Student: The target is an OST-HTH/LOTUS domain-containing protein from Dysgonomonas, possibly just one domain of it.

Target sequence: MGSGDTHETILQKESHIFDEAFDFFEKECVTFSELGFVLKKIYPQYKPRRYGCKTLGAIYEKLDKYEIIQPEKKGASYFVRKK

Starting binder: DDLEINSLRYDEEDDGEIYFVLDYVYNDQPGTLTYNVNTNTVTTNEDAEGVTFDDKNGTLTFKDAGFTIDFAADLANLSADELDKYADKIIDQV

Predicted structure:
């Protein structure tokens, strides 16, 4: 059982970097590849595994203020939106 | 060499078609591509240098990263309930 420095605690302390990446685009809906592109620019040492995740998408799934939208047209890219 | 998979998910449409949707950053270029399992085809939202799909073998290659996904071969040996784990295995290879 982790305490103090769990992946969840680290994500809570550092969640602002994911907000910064999202807010860079100034639009309602942003794809994971767009977020990944900007995040690497502003935080090049970022790694998903620091937060217990294998991908950036998994990180946004854990952040309560965001929702992942599967478009009605199958095969289209998913996007992130603020709740 | 600088490939990050930001998301890999599969979707099943009402008619039984299955898609894998890959969101990535490759050589500082963001991209999305979709592999249709039923037709063995890839579509992309933009042409990316060094990212090719060989439809004869069902393989997707990121040339400079030396990374290849053998969709057709991999999926021939999987049941439907293994598709989520398959996506995870691809992510683990990067």
């Amino acid at each position: 059982m982790g305490s103090g420095d769990t992946h969840e605690t680290i994500l809570q302390k550092e969640s602002h970097i994911f907000d910064e990446a999202f807010d860079f685009f100034e639009k309602e809906c942003v794809t994971f590849s767009e977020l990944g592109f900007v995040l690497k620019k502003i935080y090049p040492q970022y790694k998903p595994r620091r937060y217990g995740c294998k991908t950036l998408g998994a990180i946004y799934e854990k952040l309560d203020k965001y929702e992942i939208i599967q478009p009605e047209k199958k095969g289209a890219s998913y996007f992130v939106r603020k709740k | 060499d600088d490939l990050e998979i930001n998301s890999l998910r599969y979707d099943e449409e009402d008619d039984g078609e299955i898609y894998f949707v890959l969101d990535y950053v490759y050589n500082d270029q963001p991209g999305t591509l979709t592999y249709n399992v039923n037709t063995n085809t890839v579509t992309t939202n933009e042409d990316a240098e060094g990212v090719t799909f060989d439809d004869k073998n069902g393989t997707l290659t990121f040339k400079d990263a030396g990374f290849t996904i053998d969709f057709a071969a991999d999926l021939a040996n999987l049941s439907a309930d293994e598709l989520d784990k398959y996506a995870d295995k691809i992510i683990d290879q990067v």

Tutor: All structures and binding changes here are computed predictions, unconfirmed by measurement.

Student: True or false: the binder swap E4Y is predicted to outperform the starting design.

Tutor: False, it underperforms badly. E4, on the binder's first strand, hydrogen-bonds to target Y46. The tyrosine variant cannot be placed reliably, so the cause is unclear. The start remains the incumbent.

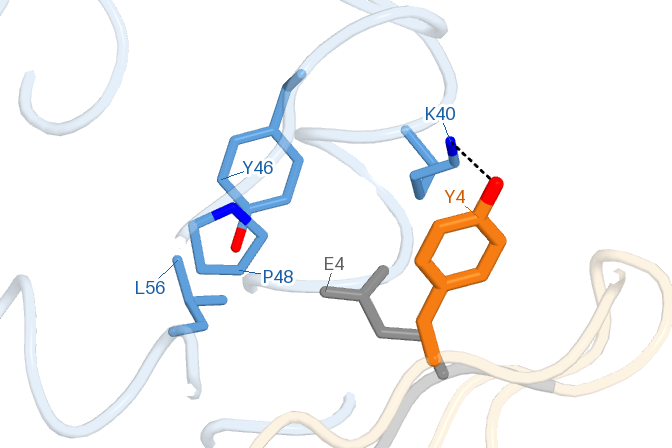
E4Y near target K40, Y46 and P48, with the old side chain gray, the new one orange and target residues blue. Dashes in these pictures mark polar contacts in a single prediction; a bond that most other predictions lack is treated as absent in the text.

Student: Is N6F predicted to strengthen or weaken binding?

Tutor: To weaken it greatly. Binder N6 rests against target F32, and its backbone hydrogen-bonds to that of target G57. The variant has no dependable pose; perhaps a rigid ring cannot fit so near the target's main chain.

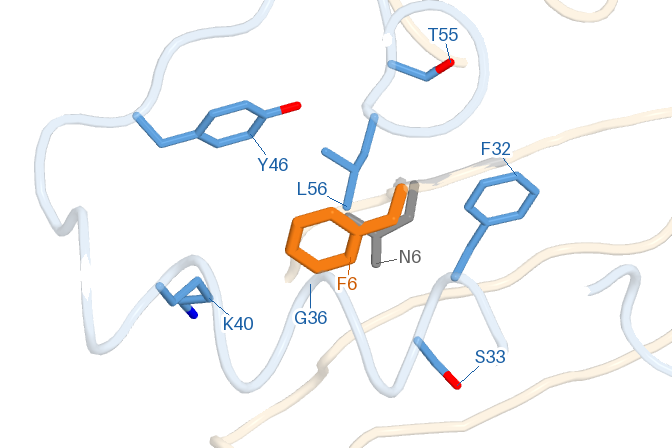
N6F near target F32, G36 and L56.

Student: Would N6I, S7V, Y24Q and T32S together help or hurt?

Tutor: Hurt severely, by prediction. In the incumbent, N6 and S7 meet target F32, Y24 grazes target S33, and T32 touches target S77. The variant's placement is uncertain, and no single swap can be blamed.

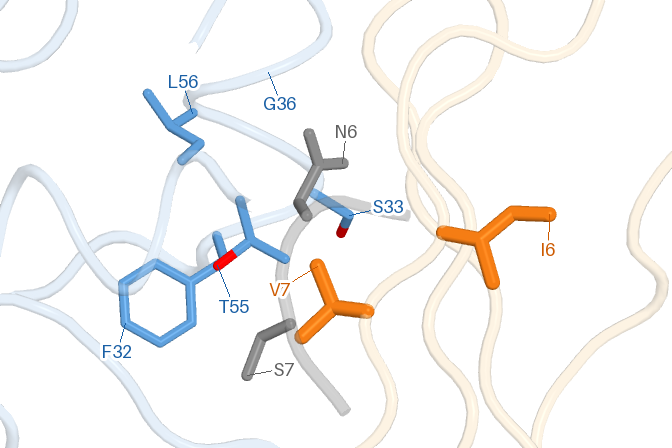
N6I and S7V laid onto the earlier pose, near target F32, S33 and L56.

Student: Does T34S impair predicted binding?

Tutor: No, it improves it, and becomes the incumbent. On the third strand, serine sits against target G75 and hydrogen-bonds to its backbone, just as threonine does. Shedding a methyl may ease the fit, but the contacts don't explain the gain.

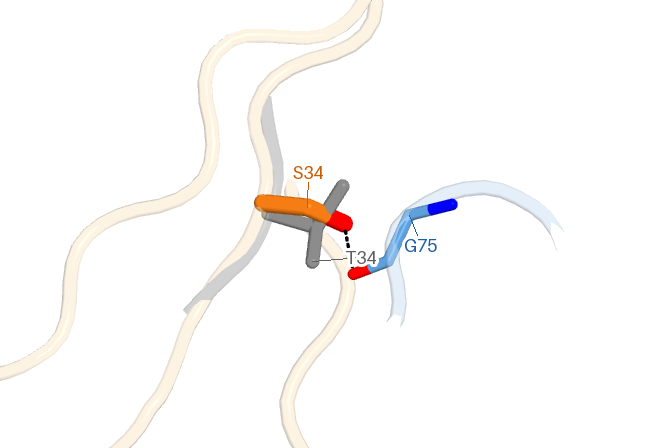
T34S beside target G75.

Student: Give me a call on I5F: keep, cut, or indifferent?

Tutor: Cut; predicted binding worsens sharply. Binder I5 only brushes target T55, yet phenylalanine leaves the docking unresolved. So light a contact doesn't account for the loss.

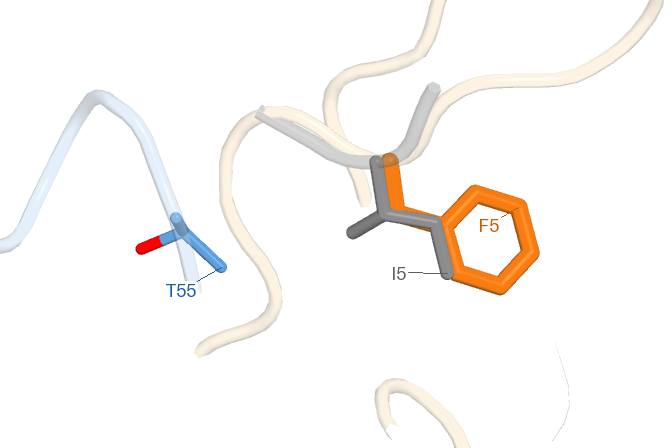
I5F beside target T55.

Student: Should I expect N6L to boost binding?

Tutor: No, expect a decline, so the incumbent stays. Leucine adds contact with target G36 and L56, but the backbone hydrogen bond to L56 goes, and binder V25 leaves target F37. The branched side chain may disturb the fit nearby.

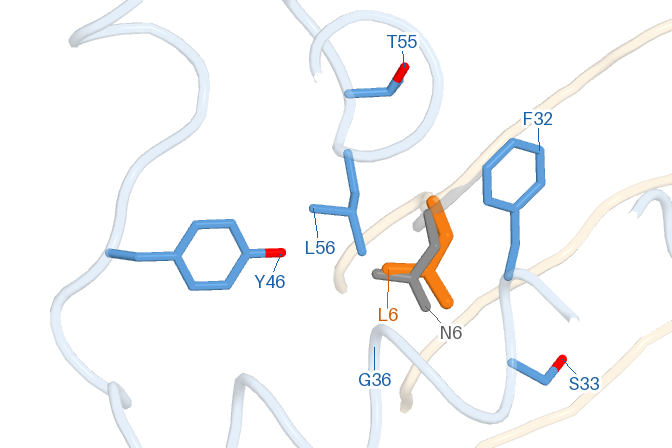
N6L near target F32, G36 and L56.

Student: True or false: D11Y with L83R would outperform the incumbent.

Tutor: True, by prediction, and both carry forward. Binder D11 hydrogen-bonds to target Q70. Tyrosine instead lies against target Q70, P71 and Y78, and hydrogen-bonds to the backbone of G75 and A76. A ring with a polar tip plausibly suits this loop. Helix position 83 makes no lasting target contact either way, so D11Y is the likelier cause, though it isn't isolated.

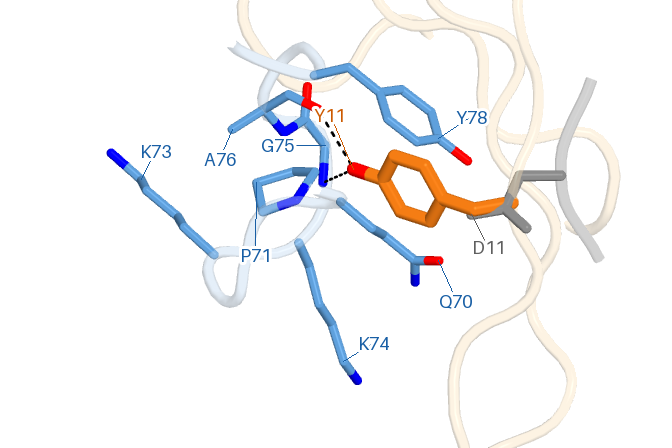
D11Y among target Q70, P71, G75, A76 and Y78.

Student: Are E4W, R9E, E12M and S34H together predicted to strengthen or weaken binding?

Tutor: To weaken it greatly, leaving no trustworthy pose. Binder R9 lies along target F32, I68 and Y78 and forms a salt bridge with E61, which glutamate could repel. But histidine might also crowd target G75, and the swaps at lightly contacting E4 and E12 may contribute.

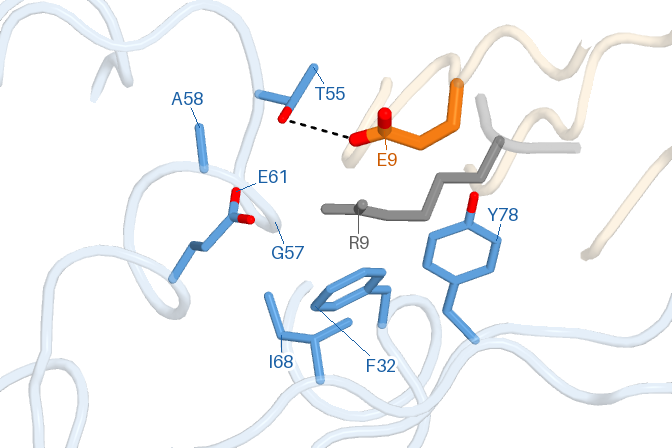
R9E near target F32, E61, I68 and Y78.

Student: Would Y10T, D23S, Y24M and D88L help or hurt?

Tutor: Hurt badly, in the prediction. On the second strand, serine keeps D23's hydrogen bond to target S77 but loses its contact with F32 and S33. Position 10 loses a backbone hydrogen bond to target Y78, while 24 and 88 stay marginal. Thinner cover over target F32 may matter, since binder R9 leaves it too.

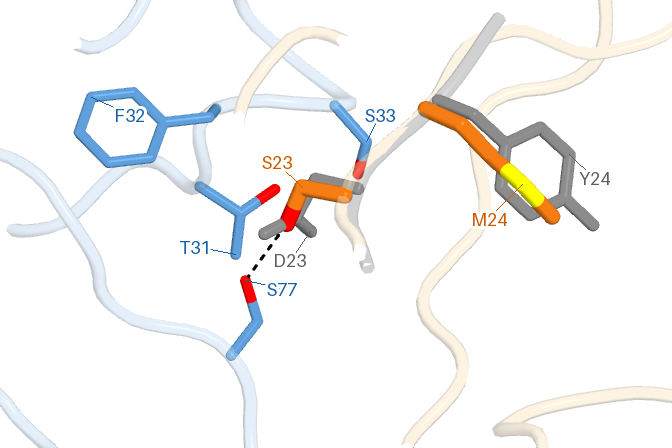
D23S and Y24M near target F32, S33 and S77.

Student: Does the set Y10H, Y19F, G58K and K63T impair predicted binding?

Tutor: No, it improves it, giving a new incumbent. Phenylalanine covers target K74 and G75 as tyrosine does, so the hydroxyl seems dispensable. Histidine loses the backbone bond to target Y78, and binder positions 58 and 63 make no stable target contact. Elsewhere, binder E17 gains a salt bridge to target K74, and N6 a backbone bond to target L56. These may help, but no one swap earns the credit.

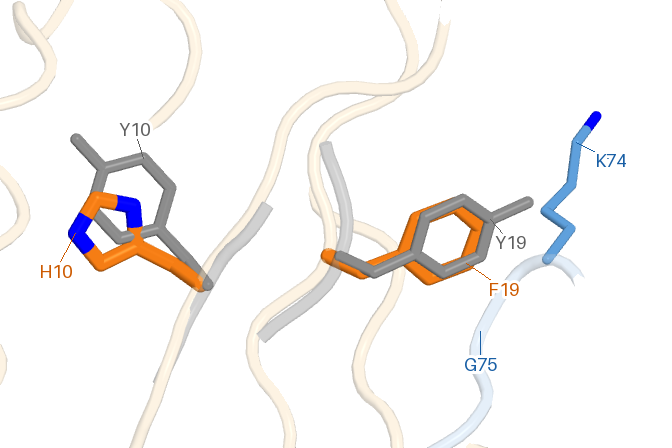
Y19F and Y10H, with target K74 and G75.

Student: Your call on N6M: keep, cut, or indifferent?

Tutor: Indifferent; predicted binding is flat, so N6 stays. Methionine retains target F32 and reaches G36, K40 and L56, but gives up the backbone bond to L56. Its flexible, unbranched chain may fit more easily than leucine or phenylalanine.

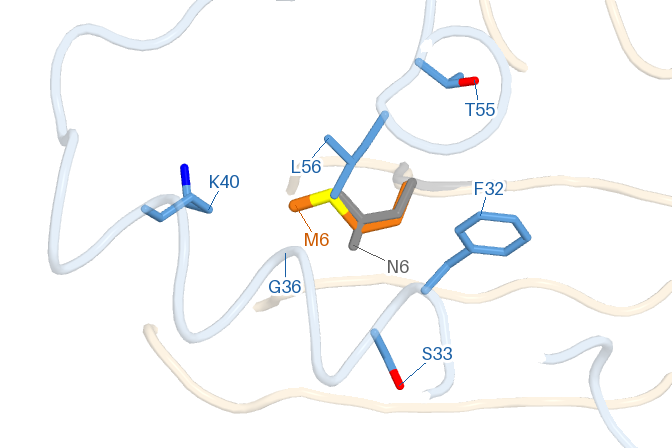
N6M near target F32, G36, K40 and L56.

Student: Should I expect S7A, F19W, D23Y and D28F to boost binding?

Tutor: No, expect a steep decline. Positions 7 and 19 keep their partners, and F28 leans on target K40. Y23 trades target S33 and S77 for Y78, while binder R9 loses target I68 and Y11 its bond to target A76. A ring at 23 may displace its neighbors, though the other swaps confound that.

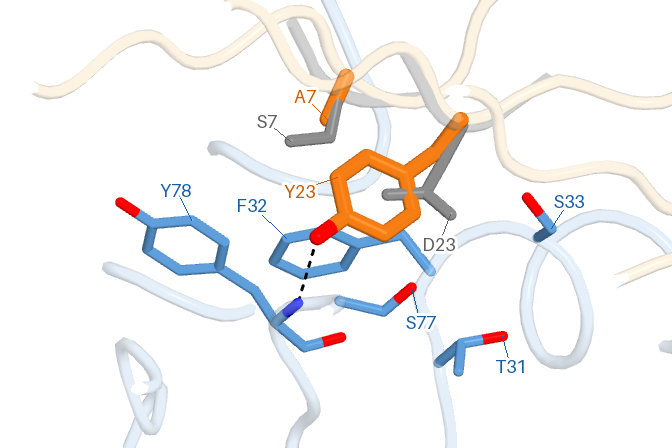
D23Y and S7A near target F32, S33, S77 and Y78.

Student: True or false: N6M, D28Q, G31S and I91S together would beat the incumbent.

Tutor: False; predicted binding falls far below it. N6M alone is neutral, and positions 28 and 31 only skim the target before and after. I91, on the binder's helix, rests against target K54 and T55, whereas serine just grazes T55. Losing that nonpolar bulk is a plausible cause.

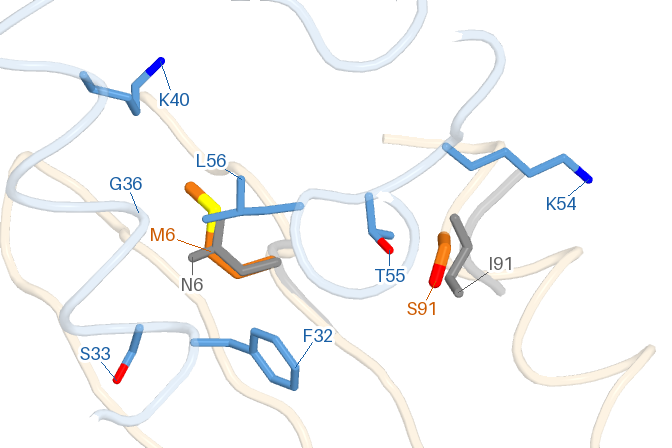
N6M and I91S, with target F32, K54 and T55.

Student: Is N45L predicted to strengthen or weaken binding?

Tutor: Neither; it stays about the same, as does the incumbent. This binder loop position goes from no persistent contact to touching target A76, apparently too small a patch to matter.

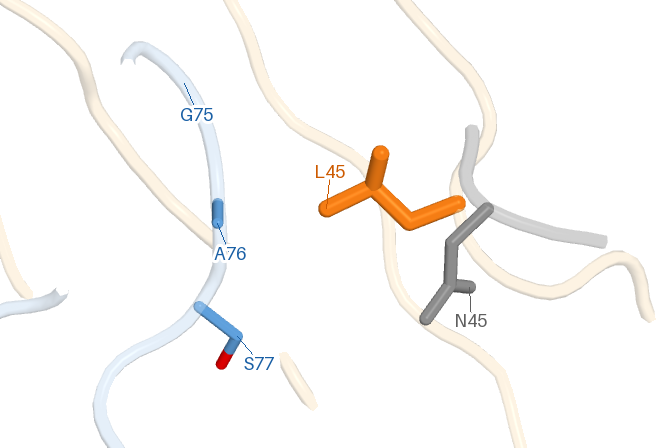
N45L near target G75, A76 and S77.

Student: Would D15W help or hurt?

Tutor: Neither, really, by prediction, so D15 stays. Its salt bridge from a binder loop to target K74 disappears, and tryptophan finds no regular partner. Binder E17 also pairs with K74, perhaps making D15 redundant.

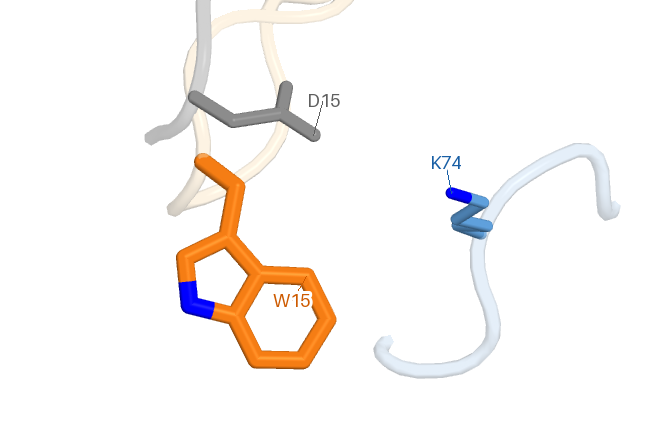
D15W beside target K74.

Student: Does N6M with A87I impair predicted binding?

Tutor: No; binding is left intact, and the incumbent stands. Methionine again exchanges the backbone bond to target L56 for wider side-chain contact. Neither residue at binder position 87 engages the target consistently.

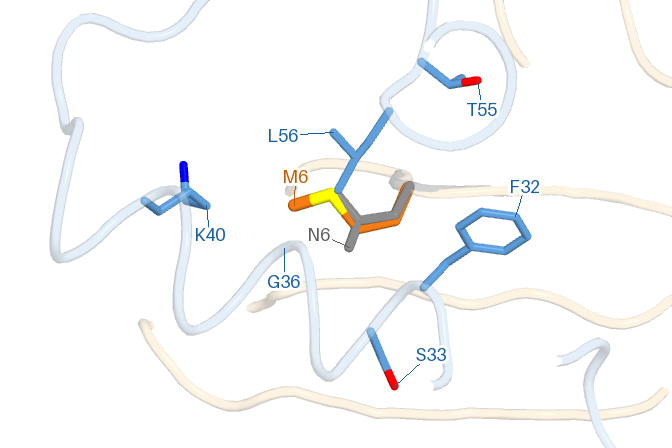
N6M near target F32, G36, K40 and L56.

Student: And D23K: keep, cut, or indifferent?

Tutor: Cut; predicted binding worsens drastically. Binder D23 nestles against target F32 and S33 and hydrogen-bonds to S77. With lysine, no convincing complex emerges. Its length or reversed charge may be responsible; the serine and tyrosine variants also hint that aspartate is hard to replace.

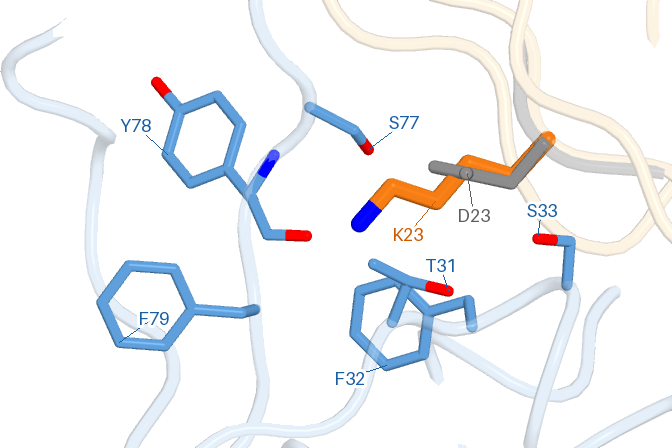
D23K laid onto the earlier pose, near target F32, S33 and S77.

Student: Should I expect E4L with R9Q to boost binding?

Tutor: No, expect a large decline. Leucine replaces the hydrogen bond to target Y46 with nonpolar contact at K40 and Y46. Glutamine keeps target Y78 but loses F32, I68 and the E61 salt bridge. Arginine's reach and charge look important, although E4L may share the blame.

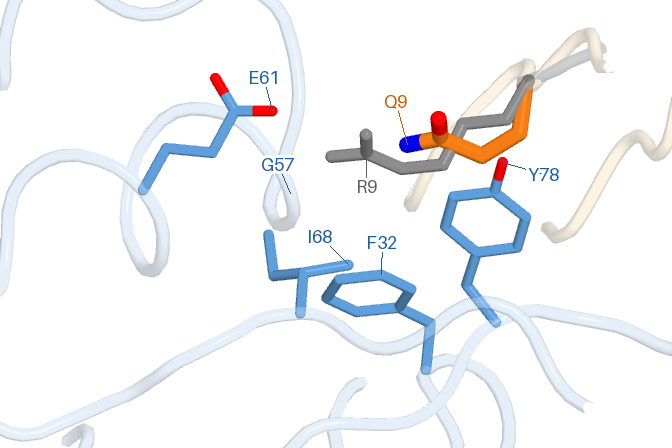
R9Q near target F32, E61, I68 and Y78.

Student: True or false: D2N, E4R, E13S and F19L together would outperform the incumbent.

Tutor: False, the two tie in prediction, so the incumbent stays. Position 2 loses a faint contact with target K40, and R4 lacks the hydrogen bond to target Y46, suggesting that bond is optional. S13 and L19 still touch target K74, but L19 leaves G75, and binder Y11 loses its hydrogen bonds to that loop. Binder N6 and V21 gain contact with target L56 and Y78 respectively, which may compensate.

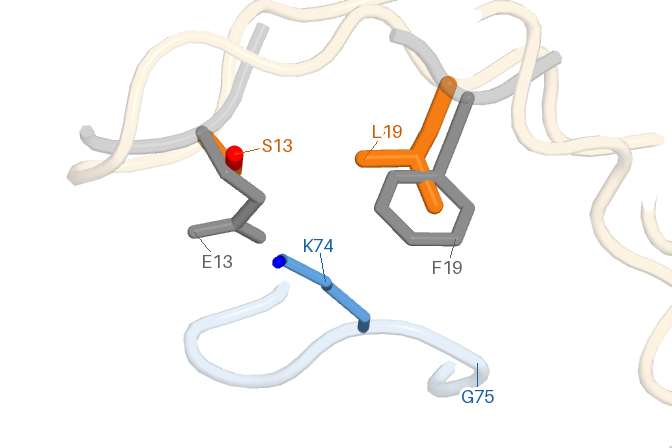
F19L and E13S near target K74 and G75.

Student: Which design is best overall?

Tutor: The incumbent from trial 10, carrying Y10H, D11Y, Y19F, T34S, G58K, K63T and L83R. It is predicted to bind far better than the start, with a confidently modelled interface.

Final binder: DDLEINSLRHYEEDDGEIFFVLDYVYNDQPGTLSYNVNTNTVTTNEDAEGVTFDDKNKTLTFTDAGFTIDFAADLANLSADERDKYADKIIDQV

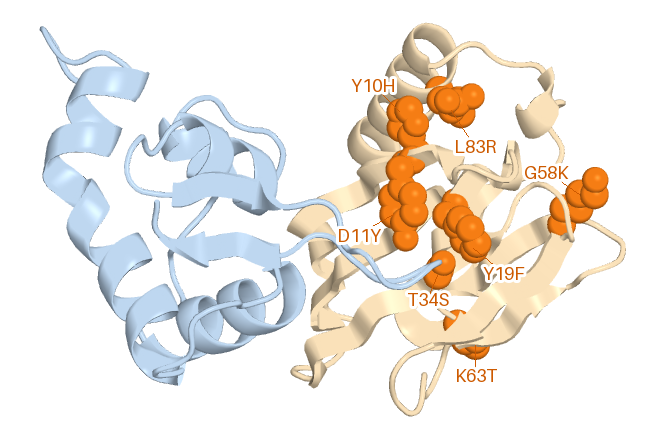
The final complex, with the target pale blue, the binder pale orange and side chains that differ from the start as orange spheres.

Student: What does this target want from a binder?

Tutor: The predictions favor three strands covering target F32 and the loop around G75. Near F32, they favor asparagine or flexible methionine at binder position 6, with its backbone bonded to target G57, and aspartate at 23 for target S77. Arginine at 9 spans target F32, I68 and Y78 and pairs with E61.

At the loop, they favor tyrosine at 11, little serine at 34 and a nonpolar side chain at 19. Isoleucine at 91 supplies contact with target K54 and T55. The cases for 9, 11, 19 and 91 rest on combined swaps. Binder V25 and P30 cover target F37 but are never varied.

Avoid tyrosine at 4, phenylalanine at 5 or 6, leucine at 6 and lysine at 23, and be wary of shortening 9 or 91. Extra hydrophobic bulk at 15, 45 or 87 brings no predicted gain.